The starting design is an antibody Fv set against a bacterial HicB-like antitoxin domain-containing protein, straddling the target's strands and a neighbouring helix. All structures and binding changes here are computed by a model that scores predicted interfaces, and none is measured.

Target: MKTINVEIWKSEKFYIAKCLEYSNCFTQGKTIEETIRNIKEVIYLILNIKKPKLNIILKDSLVEAL

Starting design: VH: QVQLVQSGAEVKKPGASVKVSCKASGYTFTNYTDHWVRQAPGQGLEWMGYIPMYIDIIEYNQKFKDRVTMTRDTSTSTVYMELSSLRSEDTAVYYCARSDLLHLGILYWGQGTLVTVSS VL: DVVMTQSPLSLPVTLGQPASISCRSSQSLQFSNGVNFLHWFQQRPGQSPRRLIYKASNRDSGVPDRFSGSGSGTDFTLKISRVEAEDVGVYYCSQELQLPYTFGGGTKVEIK

Backbone model:
């Protein structure tokens, strides 16, 4: 199973996660850890993959305080 | 259960803008996303973009990215699509549509809004 | 953009006879786990589209069992085992794997 690329960035109140390989795969969370848990659940619902291998890509807005 | 009701038909001149609303009624899951799809008379379907109600992510078809703006009002469960710099080829029925996470795709459709662009 | 090509463009059929509609994509719609992000819609005259089939072969609730979908990768088929008068309309395939989402050009089914 290929590694799934997930971008994470911060919006106003939430961290947002989006899969790069397909368009209906996104979620949010209050913390980065919650957001990662949530995107794994979305991947399970979409693709029926219980233990996906993820490559987490942190976007500039997450890395740099605005 | 889910009903998508759109604002009424509009007639516009070239160069104007149009803003179409779409309001959900009934009970909905929070894991849904609203899409805008248009259909020119006698033509097929063209996807314009999507906007989730509660997640801060928006995607536009690059064909429209400089002319389309999608917004939402969570307090009224209403989404909006605004298309600017209208041309005659923008004459179409504009549909809002909703995808859900259980079926992984667009499932519910509004009744459509006819936008006519004529000089 | 993923180009979706349908054939035929027009499909006149006799009541009670089978109909078959082809959809081909310019790129594979199959994800690495075997899921195909290909859907089929029906648009009756004067109505909004209605989804019939999702993920290539899954019939939505309330869709008659005379409708079936098959195929994978780049080649997909919608079949109607016995066409009824209510099946008149335009049928579209769509892909929801890559942005922008794209639709086939449509196949108009008519009773001859």
């Amino acid at each position: 199973m290929k590694t799934i690329n997930v971008e994470i960035w911060k919006s106003e109140k939430f961290y947002i996660a989006k899969c790069l390989e397909y368009s209906n795969c996104f979620t949010q969370g209050k913390t980065i850890e919650e957001t990662i848990r949530n995107i794994k659940e979305v991947i399970y619902l979409i693709l029926n993959i219980k233990k996906p291998k993820l490559n987490i890509i942190l976007k500039d807005s997450l890395v740099e305080a605005l | 259960q889910v009903q998508l009701v759109q604002s009424g038909a509009e007639v516009k001149k070239p160069g104007a803008s149009v803003k179409v609303s779409c309001k959900a009624s009934g009970y909905t899951f929070t894991n849904y996303t609203d899409h805008w799809v248009r259909q020119a008379p006698g033509q097929g379907l063209e996807w314009m973009g999507y906007i989730p109600m509660y997640i801060d992510i928006i995607e536009y078809n690059q064909k429209f990215k400089d002319r389309v703006t999608m917004t939402r009002d969570t307090s009224t469960s209403t989404v909006y699509m605004e298309l600017s710099s209208l041309r005659s080829e923008d004459t179409a029925v504009y549909y809002c549509a909703r995808s859900d996470l259980l079926h992984l795709g667009i499932l519910y459709w509004g009744q459509g809004t006819l936008v006519t662009v004529s000089s | 953009d993923v180009v979706m090509t349908q054939s035929p463009l027009s499909l006149p059929v006799t009541l009670g006879q089978p109909a078959s509609i082809s959809c081909r994509s310019s790129q594979s719609l199959q994800f690495s786990n075997g899921v195909n992000f290909l859907h089929w819609f029906q648009q009756r005259p004067g109505q909004s589209p209605r989804r019939l089939i999702y993920k290539a072969s899954n019939r939505d609730s309330g869709v008659p069992d005379r409708f079936s979908g098959s195929g994978s990768g780049t080649d997909f088929t919608l079949k109607i085992s016995r066409v009824e008068a209510e099946d008149v309309g335009v049928y579209y395939c769509s892909q929801e794997l890559q942005l922008p989402y794209t639709f086939g050009g449509g196949t108009k089914v008519e009773i001859k």

Numbering is sequential along each chain. Antibody residues are marked HC (heavy chain) or LC (light chain), and unmarked residues are the target's.

CDR-H2 covers the strand residues W9, I16, K18 and F26 to Q28. CDR-H3 and CDR-L1 meet the helix around L45 to L47, while CDR-L3 reads the loop from Y22 to N24.

What does HC I57->S / LC N33->H / LC L97->W do? HC I57 lies against W9, K18 and F26, LC N33 hydrogen-bonds to the L47 backbone, and LC L97 rests on Y22. The variant is far less likely to bind, by the model, and cannot be placed reliably. Serine may leave the aromatic patch uncovered, but any of the edits could be responsible.

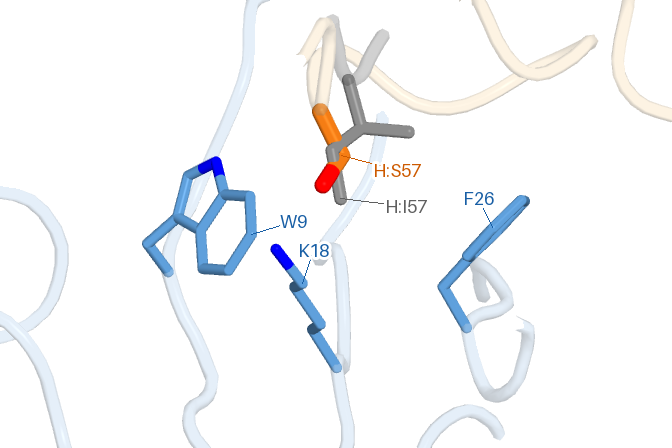
HC I57->S is laid onto the earlier pose beside W9, K18 and F26, with the old side chain gray, the new one orange and target residues blue. The close-ups each come from a single predicted structure, whose polar contacts are dashed; a bond that most other predictions lack is treated as absent in the text.

How about reversing a charge with HC D56->K? The aspartate only grazes W9, S11 and I16. The predicted effect is strongly negative, and no dependable pose emerges. Such light contacts do not explain this; perhaps aspartate supports the shape of CDR-H2.

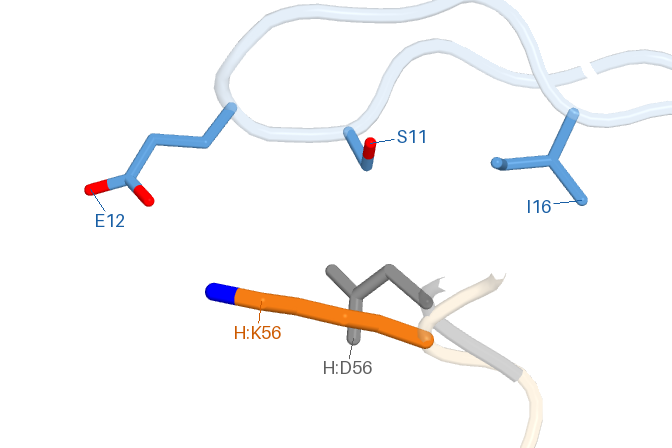
HC D56->K is laid onto the earlier pose near S11, E12 and I16.

What follows from HC P52->V / HC L104->G? The proline sits on F26 and the leucine on I46. This variant is far inferior by the score, with its placement uncertain. Proline restricts the backbone and glycine frees it, so either edit could loosen a loop.

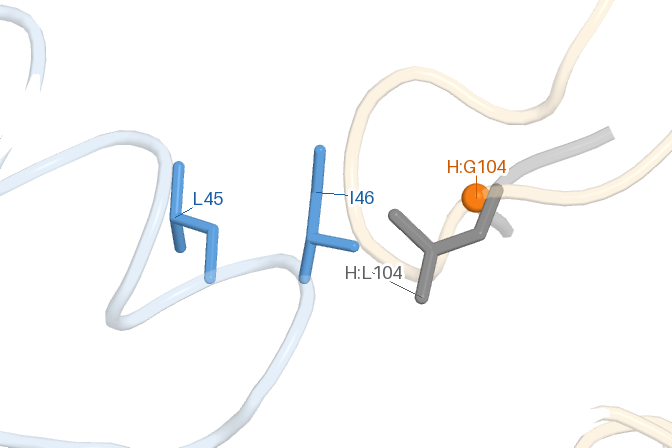
HC L104->G is shown with L45 and I46.

And if side chains shrink, in HC D56->G / HC L102->G / HC L104->T? HC D56 skims the strands, HC L102 has no consistent partner, and HC L104 touches I46. The combination is predicted to be deleterious, and the model settles on no pose. Added flexibility or lost helix packing might be the cause.

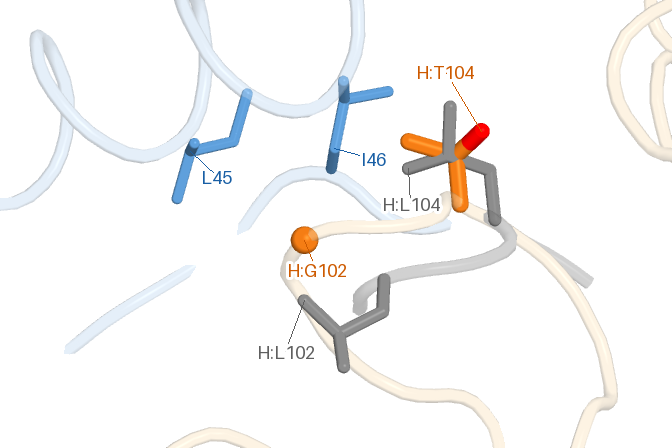
HC L104->T and HC L102->G are shown with L45 and I46.

Where does HC I57->R / HC E59->L / LC V35->H lead? HC I57 covers W9, K18 and F26, HC E59 forms a salt bridge with K18, and LC V35 brushes L47. By the model, the variant is much less likely to bind, and it has no trustworthy pose. Removing K18's acidic partner while adding a positive charge nearby plausibly contributes.

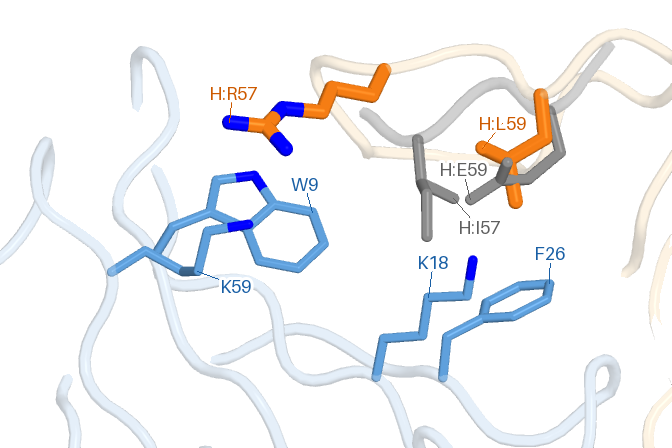
HC I57->R and HC E59->L are laid onto the earlier pose with the target's W9, K18, F26 and K59.

What about HC I57->L alone, at that same patch of W9, K18 and F26? It is predicted to be beneficial, and the variant becomes the current lead. Leucine keeps the same partners, while HC T33 loses touch with F26. The contacts reveal no clear gain, but leucine's different branching may fit the aromatic rings better.

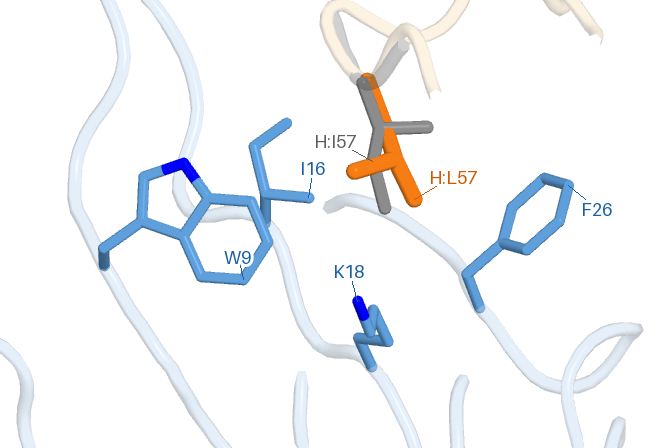
HC I57->L is shown among W9, I16, K18 and F26.

Does it matter if LC E96->D shortens an acid that just reaches N24? The edit is predicted to be neutral and is not kept. Aspartate hydrogen-bonds to N24 and, through backbone, to S23. However, HC L57 leaves K18 and HC L101 leaves I46, so gains and losses may cancel.

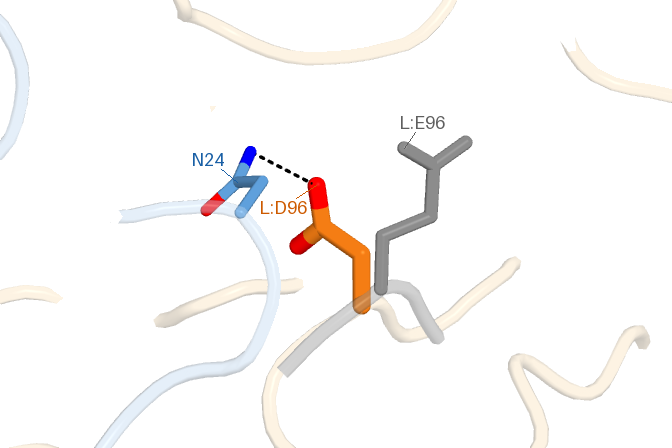
LC E96->D is shown beside N24.

What happens with the pair HC L104->G / LC E96->D? In the current lead, the leucine only skims L45 and I46, and the glutamate skims N24. The variant is superior by the score, and both edits carry forward. LC D96 now also hydrogen-bonds to Y22, and HC G104 lies lightly against Y22 and N24, although some helix packing is lost. Since aspartate alone changes little, glycine probably makes room for the target loop to settle against it. This also casts suspicion on HC P52->V in the earlier pairing.

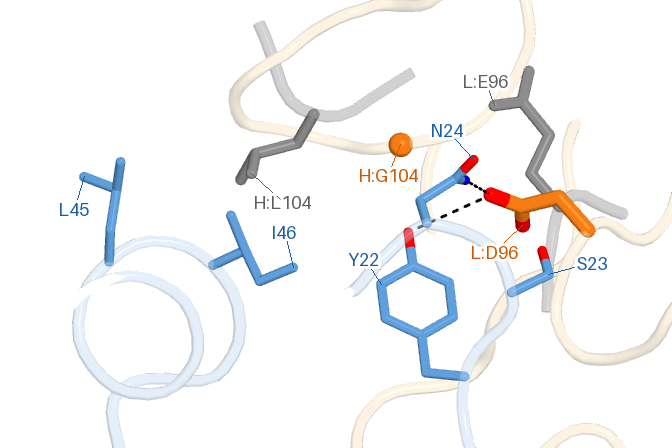
LC E96->D and HC L104->G are shown with Y22, S23, N24, L45 and I46.

How does HC I106->L / LC Q98->K fare? HC I106 makes no lasting target contact, and LC Q98 grazes S23. The predicted effect is negligible, so the current lead stands. Both new residues stay peripheral. LC Y101 gains a hydrogen bond to S23 as LC D96 loses one to Y22, possibly an even trade.

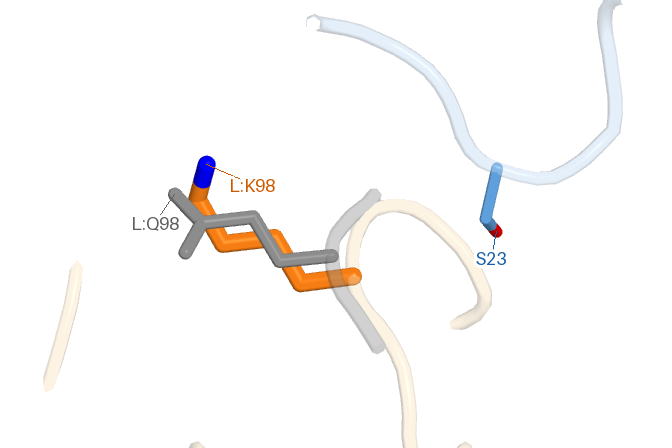
LC Q98->K is shown next to S23.

What comes of HC P52->M / HC E59->Y / HC L102->E? These positions currently meet F26, K18 and L45, respectively. The set is predicted to be strongly deleterious, and the antibody adopts a different pose. Methionine still touches F26, but tyrosine lies on F14 and glutamate drifts toward S23. Losing the salt bridge and a hydrophobic helix contact together may unseat the original arrangement.

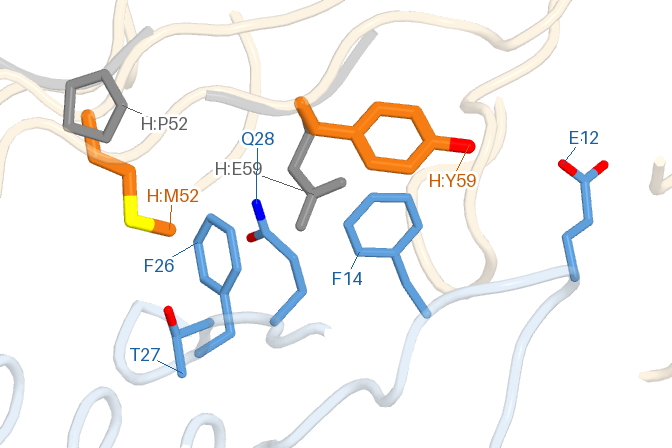
HC P52->M and HC E59->Y are shown with E12, F14, F26, T27 and Q28, with the old binder laid onto the new pose.

And LC Q98->K by itself, where glutamine lightly meets S23? The variant is about as likely to bind as the current lead, by the model, and is set aside. Lysine's contact is equally faint, suggesting that the target asks little of this side chain.

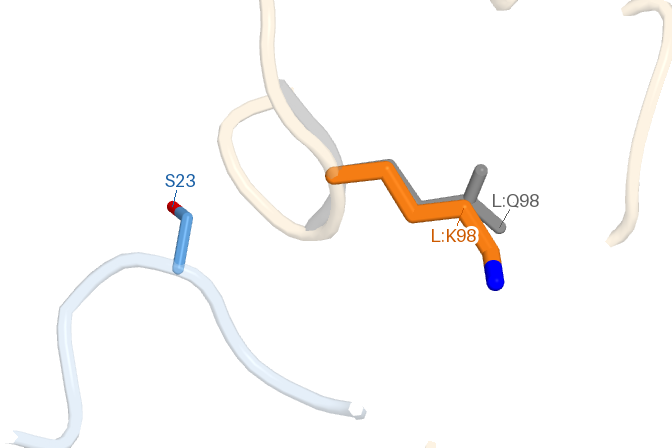
The single edit LC Q98->K is shown with S23.

What is the effect of LC F31->H / LC F37->I / LC D96->Y? LC F31 nestles among I4, E21, Y22 and L47, LC F37 touches Y22 and L47, and LC D96 bonds to the Y22 to N24 loop. The result is far inferior by the score, with no reliable pose. Aromatic packing and a compact polar anchor change together, so their costs cannot be separated.

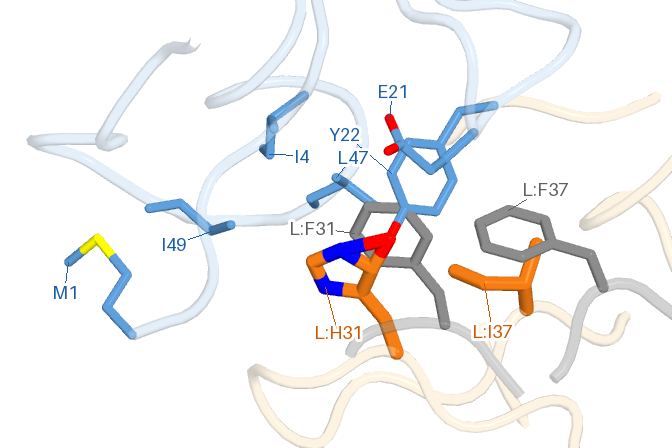
LC F31->H and LC F37->I are shown with M1, I4, E21, Y22, L47 and I49.

What might HC L102->P / HC G104->D / LC N33->D bring? HC L102 leans on L45, HC G104 is close to Y22 and N24, and LC N33 bonds to the L47 backbone. The predicted effect is sharply negative, and the placement is unresolved. Proline may distort CDR-H3, and an acid at HC 104 could crowd or repel LC D96.

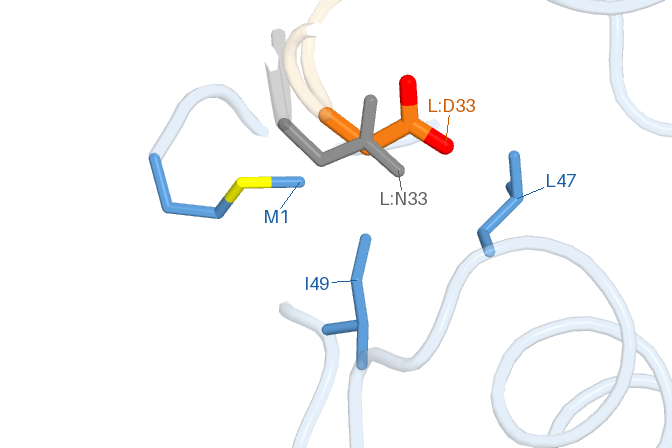
LC N33->D is laid onto the earlier pose near M1, L47 and I49.

How does HC I106->L / LC N33->D / LC V35->L compare? Of the old residues, only LC N33 holds the target steadily, at L47. The variant is more likely to bind, by the model, and becomes the current lead with all three edits. LC D33 gives up the hydrogen bond, but LC L35 now packs against L47 and LC F31 shifts from Y22 to I49. HC L106 stays clear of the target. Better hydrophobic coverage is a plausible reason, though no edit is isolated. LC N33->D is evidently tolerable here, which points to the CDR-H3 edits in the preceding variant.

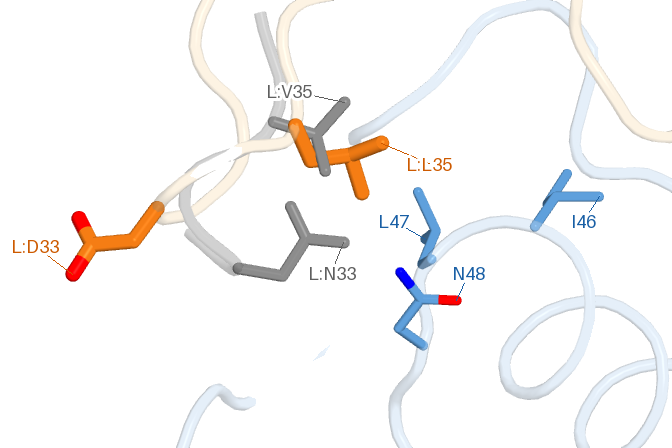
LC V35->L and LC N33->D are shown with I46, L47 and N48.

What results from HC L102->Q / HC G104->M / LC L99->I? The old residues rest on L45, brush Y22 and N24, and rest on S23, respectively. The variant is inferior by the score. Methionine reaches N24 and I46, but glutamine and isoleucine barely retain their partners, and LC F31 leaves I4 and E21. Refilling the space at HC 104 may displace the light chain's contacts.

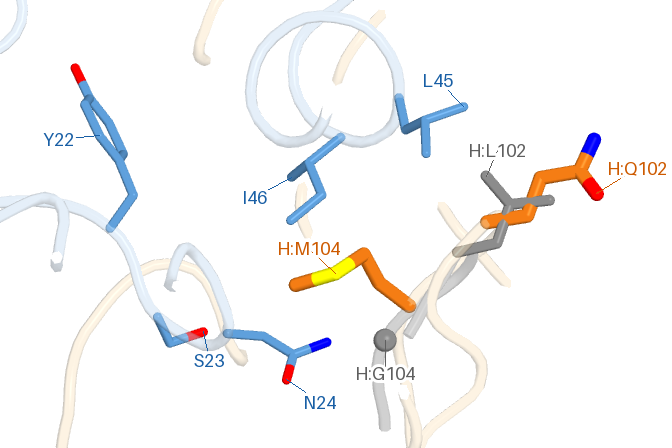
HC G104->M and HC L102->Q are shown with Y22, S23, N24, L45 and I46.

The best design overall carries HC I57->L / HC L104->G / HC I106->L / LC N33->D / LC V35->L / LC E96->D. It is far superior to the start by the score, and its predicted interface is moderately confident.

Final design: VH: QVQLVQSGAEVKKPGASVKVSCKASGYTFTNYTDHWVRQAPGQGLEWMGYIPMYIDLIEYNQKFKDRVTMTRDTSTSTVYMELSSLRSEDTAVYYCARSDLLHGGLLYWGQGTLVTVSS VL: DVVMTQSPLSLPVTLGQPASISCRSSQSLQFSDGLNFLHWFQQRPGQSPRRLIYKASNRDSGVPDRFSGSGSGTDFTLKISRVEAEDVGVYYCSQDLQLPYTFGGGTKVEIK

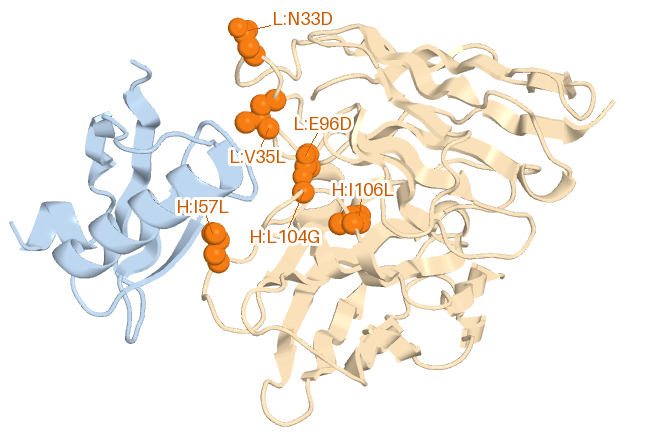
The final complex shows the target in pale blue, the binder in pale orange and the side chains that differ from the start as orange spheres.

On the strands, the predictions favor hydrophobic cover for W9, I16 and F26 from HC P52, HC I55 and HC L57, with aspartate kept at HC 56 and HC E59 paired with K18. At the Y22 to N24 loop, they favor hydrogen bonds from HC Y50, LC Y101 and the short acid LC D96, with glycine leaving room at HC 104. Around L45, L47 and I49, they favor leucines at HC 102 and LC 35 and phenylalanines at LC 31 and LC 37.

The predictions argue against lysine at HC 56. Less certainly, because these edits come in groups, they also disfavor polar residues at HC 57 or HC 102, bulk at HC 104 or LC 96, and replacing HC P52, HC E59 or the CDR-L1 phenylalanines.